Side-chain edits in a minibinder against the transcriptional regulator SlyA

The starting design was a 74-residue minibinder whose three helices lay against a largely helical surface of SlyA. All structures and binding effects described here were computed, not measured in the laboratory.

Target sequence: MCKEIESCCTPIAPPWEAPQVIPAQLRRVNNLIFRKIGQIARTNGVEAVTPMHGWIMEYLYRHSETPVFQRDIEREFSITRSTVTNILQLMERKGYITRRSVEQDARLKQLVLTEKGRQFHEDTMRALHQTDEYVASLLTEEENTELLRLLNKLYLGLK

Starting design: GFLEAFRRLRRSPDRDARRFLRYLMLTAGAVAAGDITDEEQGLSPADREAQRQMVAAYRELREELAQSDDDDLQ

Backbone model:
Amino acid sequence: MCKEIESCCTPIAPPWEAPQVIPAQLRRVNNLIFRKIGQIARTNGVEAVTPMHGWIMEYLYRHSETPVFQRDIEREFSITRSTVTNILQLMERKGYITRRSVEQDARLKQLVLTEKGRQFHEDTMRALHQTDEYVASLLTEEENTELLRLLNKLYLGLK
Amino acid sequence: GFLEAFRRLRRSPDRDARRFLRYLMLTAGAVAAGDITDEEQGLSPADREAQRQMVAAYRELREELAQSDDDDLQ
């Protein structure tokens, strides 16, 4: 039996908090999930990197079975040679990448993720998985199932 | 450019790549919203230009998605 001095049920939210409508609450929760990714990544020892470092690491990770050269980065992202050179030099100094000569032409240097670079990218991906698991842990199994059902209902009505 | 790079990751069959794209889009969104400034990131002039191009591509992609999902703009 609820027996409280003030109103028994739900406290009234102050007017300056996020509006009690679905789109605003979805944005609020989504932003908090994004912040949680950063927190979990730091716990995993993943240092902060610039967005461009992240893009280049993902590109190299995805193309690890073929040689990747600096001009491939320039072309993929449409950024200047000087900009790519500066970013790659910093990534190399931090130990995330290295340059390796190609047997056919010693002047031609391919970009290779180091073990540190590969591990960094994999640790980042693990933090993303851990965040998904953490968010699911905040609700019961039944609540998770119902929330996903409702989100899919909204998706189907909005698509 | 960055717009095509976003699109390639979205179409990737690799779930980890698509999940990493989510992280890259979140970072671009934070920069676009002004939650993270160039000065706070310590970007060089060259890095700032690359980031502007990335943010522009993010905004363009978001507009494309909003043609079929306007609630993301609310």

Binder residues F2, A5, F6 and L9 of the first helix gathered around target W55, while binder R8 paired with target E76. The second helix set F20 against target G54 and E58 and Y23 against target I37 and L128, and its R19 and R22 formed salt bridges with target D132. The third helix rested on target P51, M52, W55, I79 and T83. Each candidate was made from the current lead and compared with it.

For F2I, the predicted outcome was a large gain of affinity. The phenylalanine had touched target M52, W55 and F77; isoleucine kept W55 and F77 and formed a backbone hydrogen bond with F77. Binder F20 also gained contact with target W55 and M125 while leaving T124, suggesting that the smaller hydrophobic residue let the helices settle differently. This candidate became the current lead.

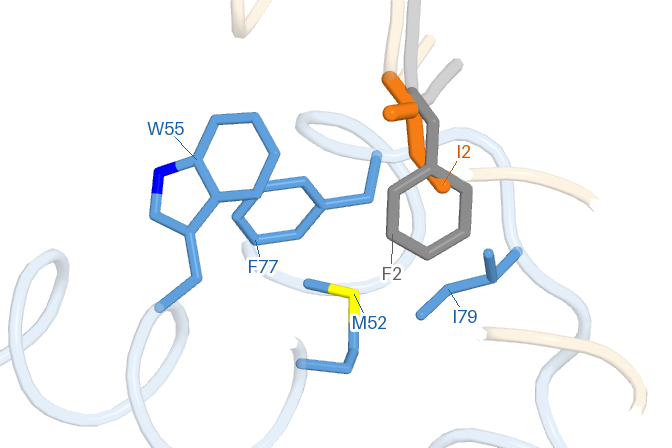
F2I beside target M52, W55, F77 and I79, with the old side chain gray, the new one orange and target residues blue. In every panel, a dashed line is a polar contact in that particular model; the description keeps to bonds found in a majority of the models.

Introduced into the current lead, F6Y produced a large loss in predicted binding. The phenylalanine had rested on target W55, whereas the tyrosine variant could not be placed with confidence. The added hydroxyl may have been costly to bury in this aromatic contact. The edit was dropped.

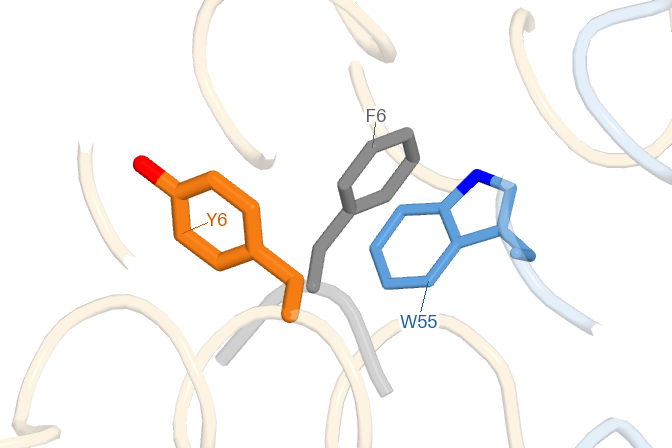
F6Y beside target W55.

The computed change in binding for I2F/D71P was a large decrease, and neither edit was kept. Binder I2 had contacted target W55 and F77, while D71, in the binder's tail, had only grazed target Y155. No reliable arrangement emerged. Undoing the earlier gain probably contributed, although proline could also have constrained the tail.

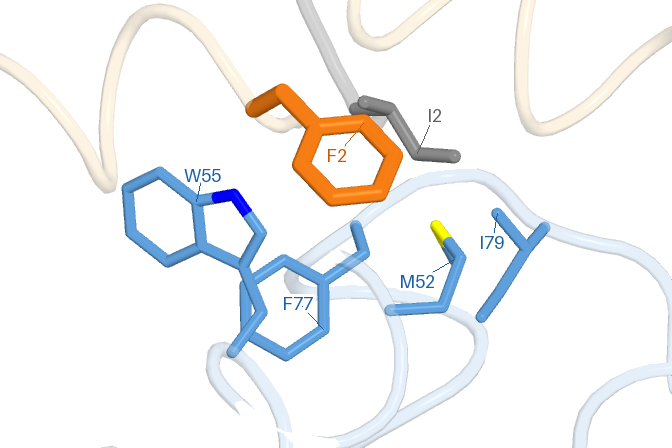
I2F with target M52, W55, F77 and I79.

The outcome of F20Q/D35H was a large loss of modelled binding, so the lead stood. Binder F20 had covered target G54, W55, E58 and M125, and D35, in the loop after the second helix, had made a salt bridge with target R27 and a hydrogen bond with target N31. The new complex was uncertain, and losing either the ring or the negative charge could have been responsible.

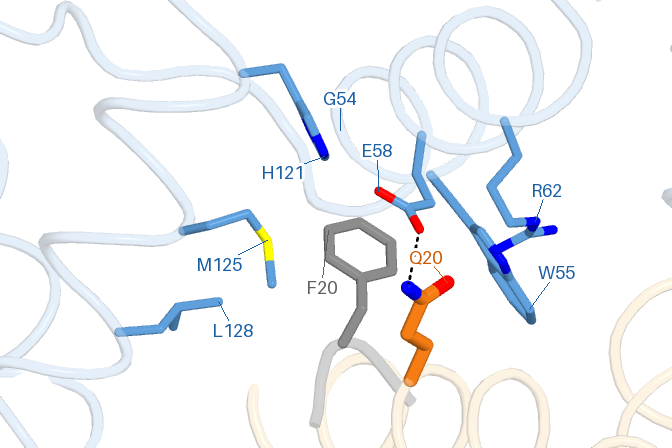
F20Q among target G54, W55, E58, R62, H121, M125 and L128.

As a result of Y23V/I36V, expected affinity fell sharply, and the candidate was discarded. Binder Y23 had lain against target I37 and L128, and binder loop residue I36 against target F34. Both edits shortened side chains at hydrophobic contacts and may have left gaps, though there was no dependable structure to confirm this.

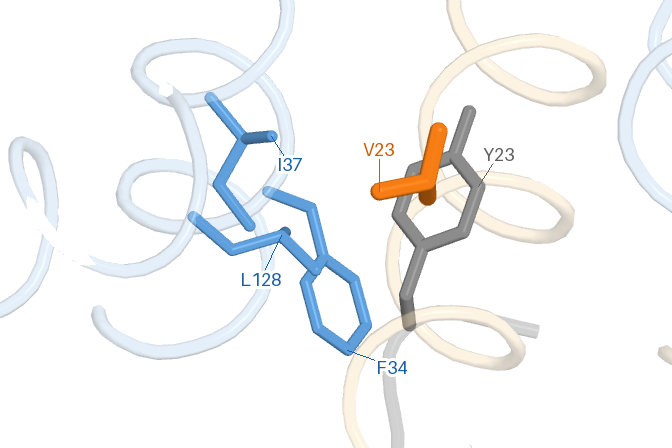
Y23V near target F34, I37 and L128.

For R22Q, the prediction was essentially unchanged affinity. Glutamine gave up the salt bridge with target D132 and found no steady partner, and binder R19 stopped packing against target H129. The bridge therefore seemed to contribute little, as is common when water competes for charged groups. The lead retained R22.

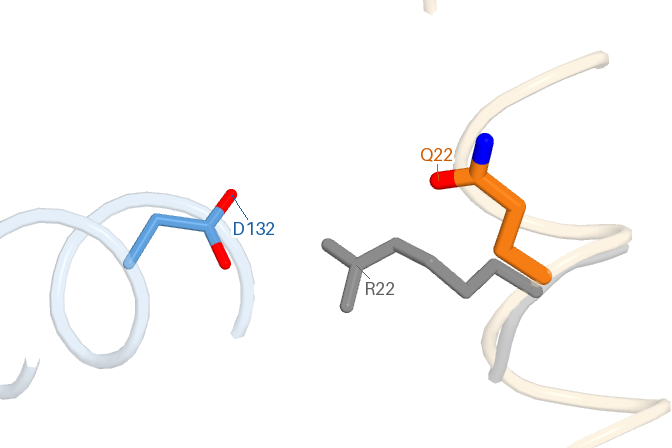
R22Q beside target D132.

Placed in the current lead, R8E produced a loss in computed binding and was rejected. Arginine had formed a salt bridge with target E76. Glutamate paired with target R62 instead but remained near the negative charge of E76, and the new attraction apparently failed to offset that repulsion and the lost pairing.

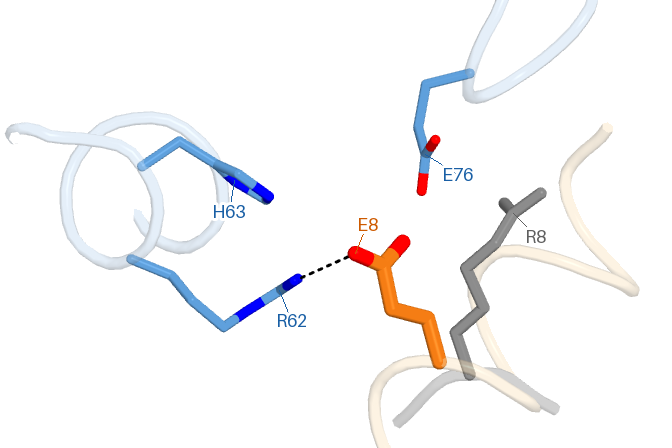
R8E with target R62, H63 and E76.

The predicted change in binding for I2F/L61F was a steep decrease, and the pair was set aside. Binder I2 had sat against target W55 and F77, whereas L61, in the binder's third helix, had no lasting contact with the target. The variant's position was unresolved. Phenylalanine had already fared poorly at position 2, but extra bulk at position 61 might also have disturbed the binder's own fold.

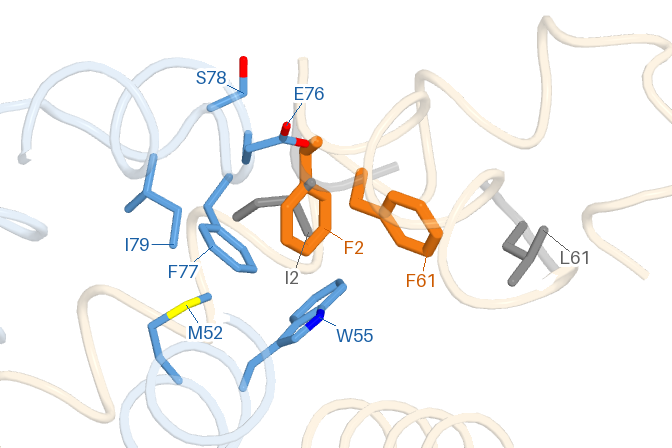
I2F/L61F with target M52, W55, E76, F77, S78 and I79.

The outcome of R8K/D71A was no real change in modelled binding. Lysine preserved the salt bridge with target E76, consistent with either positive side chain serving there. In the binder's tail, position 71 merely exchanged a glancing contact with target Y155 for one with K159. The lead stayed as it was.

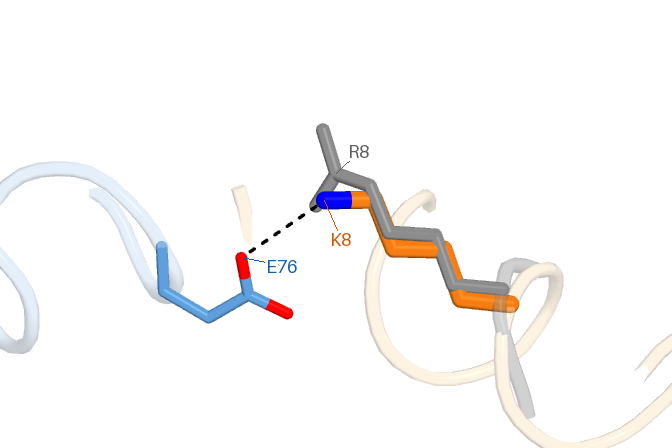
R8K beside target E76.

With D16L/F20W, expected affinity decreased greatly, and neither edit was retained. Both residues lay in the binder's second helix, where they had shared target M125 and F20 had also reached target G54, W55 and E58. No trustworthy complex was obtained. Tryptophan may have been too large for that site, or leucine a poor substitute for the short, polar aspartate.

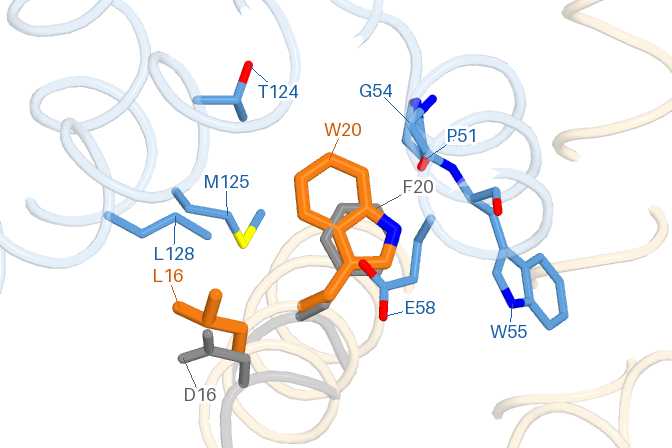
D16L/F20W among target P51, G54, W55, E58, T124, M125 and L128.

For G1V/R19S, the predicted outcome was a loss of affinity. At the binder's amino terminus, valine kept the backbone hydrogen bond to target S78 and leaned on that residue, but lost the bond to the backbone of target E76. Serine only brushed target M125 and L128, giving up arginine's hydrogen bond to target H129 and salt bridge with D132. Either set of losses could have mattered, and the candidate was dropped.

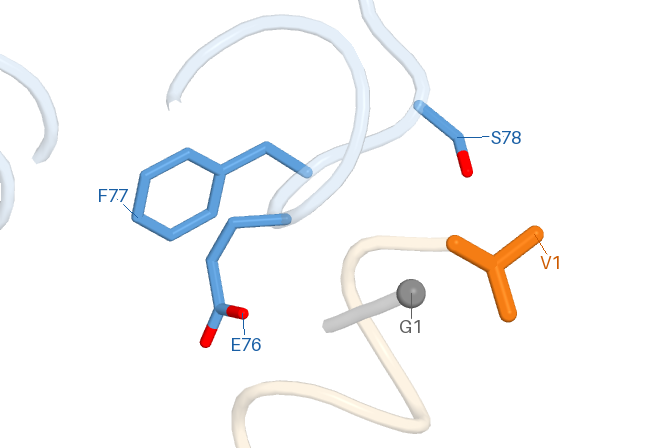
G1V beside target E76, F77 and S78.

Introduced into the current lead, D16F/F20A produced a large loss in computed binding and was not kept. Alanine removed the ring that had spanned target G54, W55, E58 and M125, while phenylalanine added bulk where binder D16 had met M125. The variant had no credible placement. A ring one helical turn away apparently could not stand in for F20, and may have crowded the site itself.

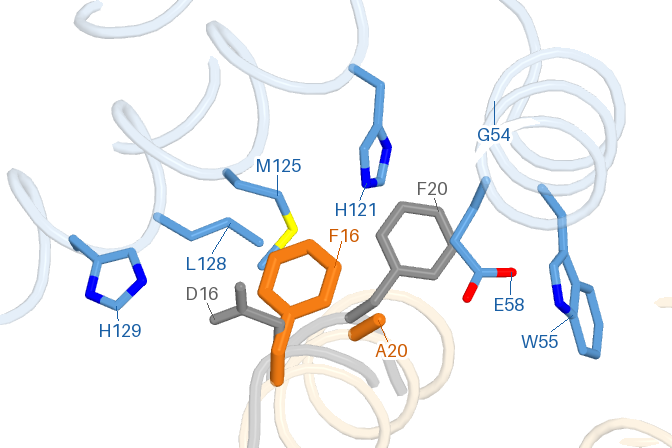
D16F/F20A, laid onto the earlier design's pose, with target G54, W55, E58, H121, M125, L128 and H129.

The modelled change in binding for D47V/D72K was a large decrease, leaving the lead in place. D47, in the binder's third helix, had touched target T50 and hydrogen-bonded to target H53, a bond that valine's side chain cannot make. Binder D72 had no steady partner on the target. The lost polar contact was a plausible cause, but the new structure was uncertain and the charge reversal in the tail could not be excluded.

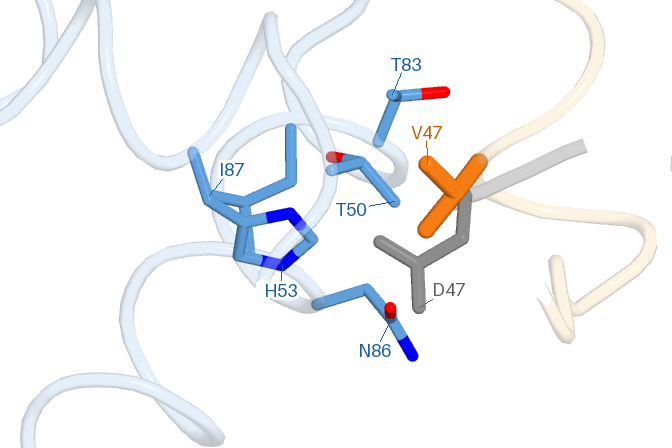
D47V near target T50, H53, T83, N86 and I87.

The outcome of G1S/A5W was a large loss of predicted binding. Serine kept the backbone hydrogen bond with target E76 but lost the one to S78. Alanine had fitted against target W55, E76 and F77, whereas tryptophan lay on E58, Y59 and F77. New contacts appeared, including a salt bridge between binder D14 and target R62, but binder L9, R19 and A46 parted from target W55, M125 and T83, respectively. The large ring may have displaced the binder, although its effect was not isolated. Both edits were rejected.

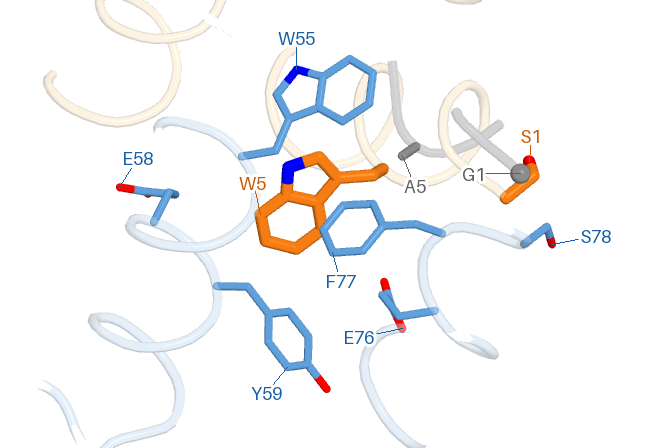
G1S/A5W with target W55, E58, Y59, E76, F77 and S78.

As a result of R8K/D35K, computed affinity dropped steeply, and the candidate was discarded. No reliable complex was found. Lysine at position 8 had earlier kept the pairing with target E76 at no evident cost, so suspicion fell on D35K. That edit put a positive charge where aspartate had engaged target R27 and N31, probably turning attraction to the arginine into repulsion.

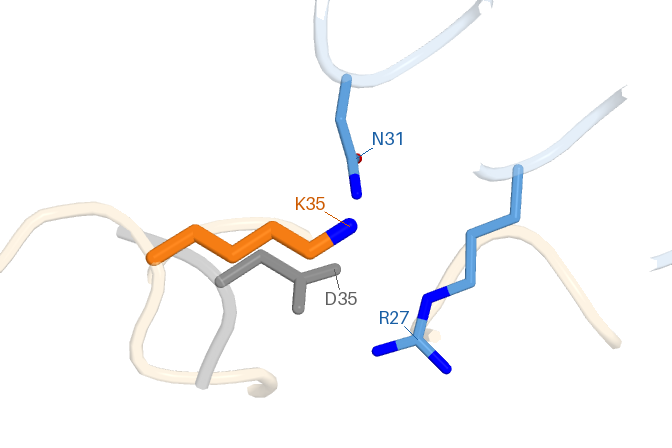
D35K, laid onto the earlier design's pose, beside target R27 and N31.

For R8N/Q53W, the prediction was a large loss of affinity, and the lead was unchanged. Asparagine lacked the charge with which binder R8 had paired with target E76. Q53, in the binder's third helix, had only skimmed target F77, S78 and I79, and there may have been too little room for tryptophan. With the variant's placement in doubt, neither explanation could be confirmed.

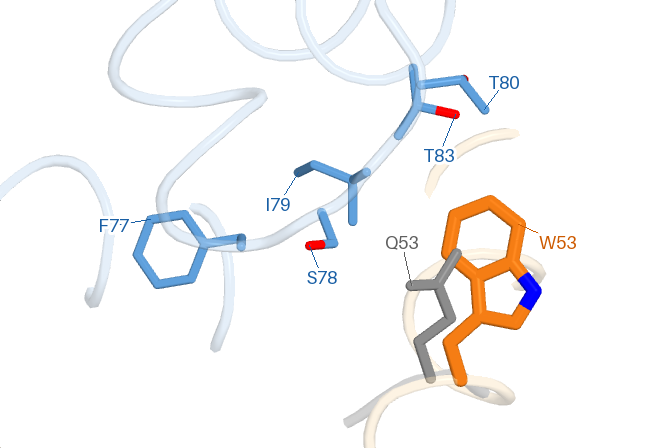
Q53W, laid onto the earlier design's pose, near target F77, S78, I79, T80 and T83.

Placed in the current lead, A5Q/R19A produced a gain in modelled binding. Glutamine kept alanine's contacts with target W55, E76 and F77, reached Y59 and added a hydrogen bond to E76. Position 19 retained only target L128, losing M125, H129 and D132. Meanwhile binder I2 met target M52, and binder R8 moved its salt bridge from target E76 to E58, near the like charge of target R62. A flexible, polar side chain seemed to suit position 5, though the gain could not be assigned to one edit. This candidate became the current lead.

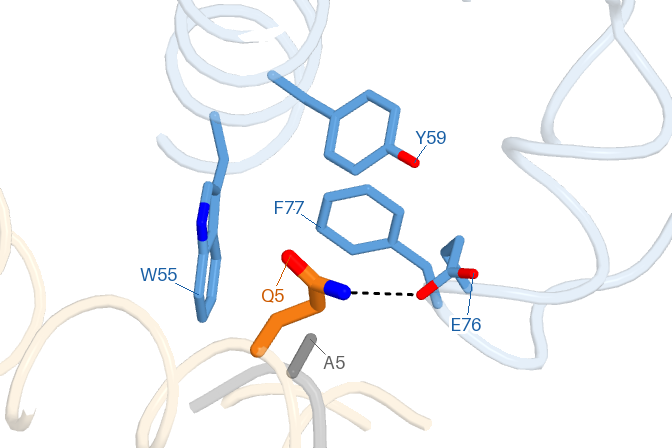
A5Q among target W55, Y59, E76 and F77.

The computed change in binding for T27V/R62V was an increase, and both edits were carried forward. In the binder's second helix, V27 touched target F34 and P51 just as threonine had, but offered these nonpolar residues a methyl group in place of a hydroxyl. Binder position 62, in the third helix, had no steady target contact before or after. The partners were thus unchanged and did not explain the gain, which may have come from a better hydrophobic match or from an effect within the binder.

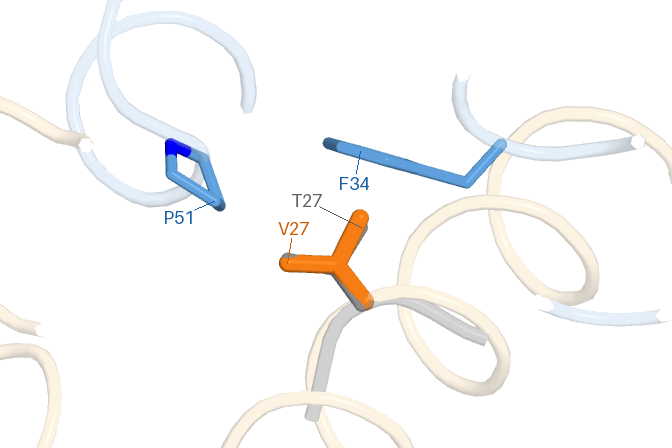
T27V beside target F34 and P51.

The best design overall combined F2I/A5Q/R19A/T27V/R62V. It was predicted to bind far better than the starting design, and its interface was modelled with confidence.

Final design: GILEQFRRLRRSPDRDARAFLRYLMLVAGAVAAGDITDEEQGLSPADREAQRQMVAAYRELVEELAQSDDDDLQ

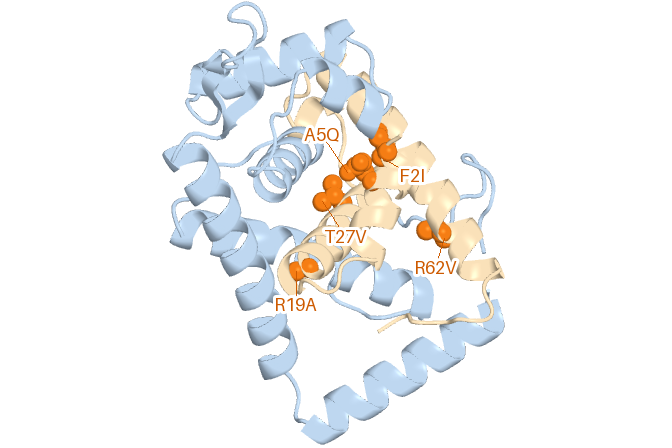
The whole final complex, with the target pale blue, the binder pale orange and the side chains that differ from the start as orange spheres.

Taken together, the predictions favored a closely fitted hydrophobic cluster around target W55, with isoleucine at binder position 2 and phenylalanine at positions 6 and 20. Glutamine at position 5 bordered this cluster and bonded to target E76. On the patch formed by target F34, I37, P51 and L128, the preferred design carried Y23, V27 and I36. The favored polar residues were aspartate at binder position 35, facing target R27 and N31, aspartate at 47, facing target H53, and a positive side chain at 8, near target E76 or E58. The salt bridges to target D132 each appeared dispensable.

The predictions disfavored phenylalanine at binder position 2, tyrosine at 6 and glutamate at 8. On the less certain evidence of paired edits, they also weighed against tryptophan at 5 or 53, replacing G1 or F20, shortening Y23 and I36, and removing the acidic groups at 35 and 47.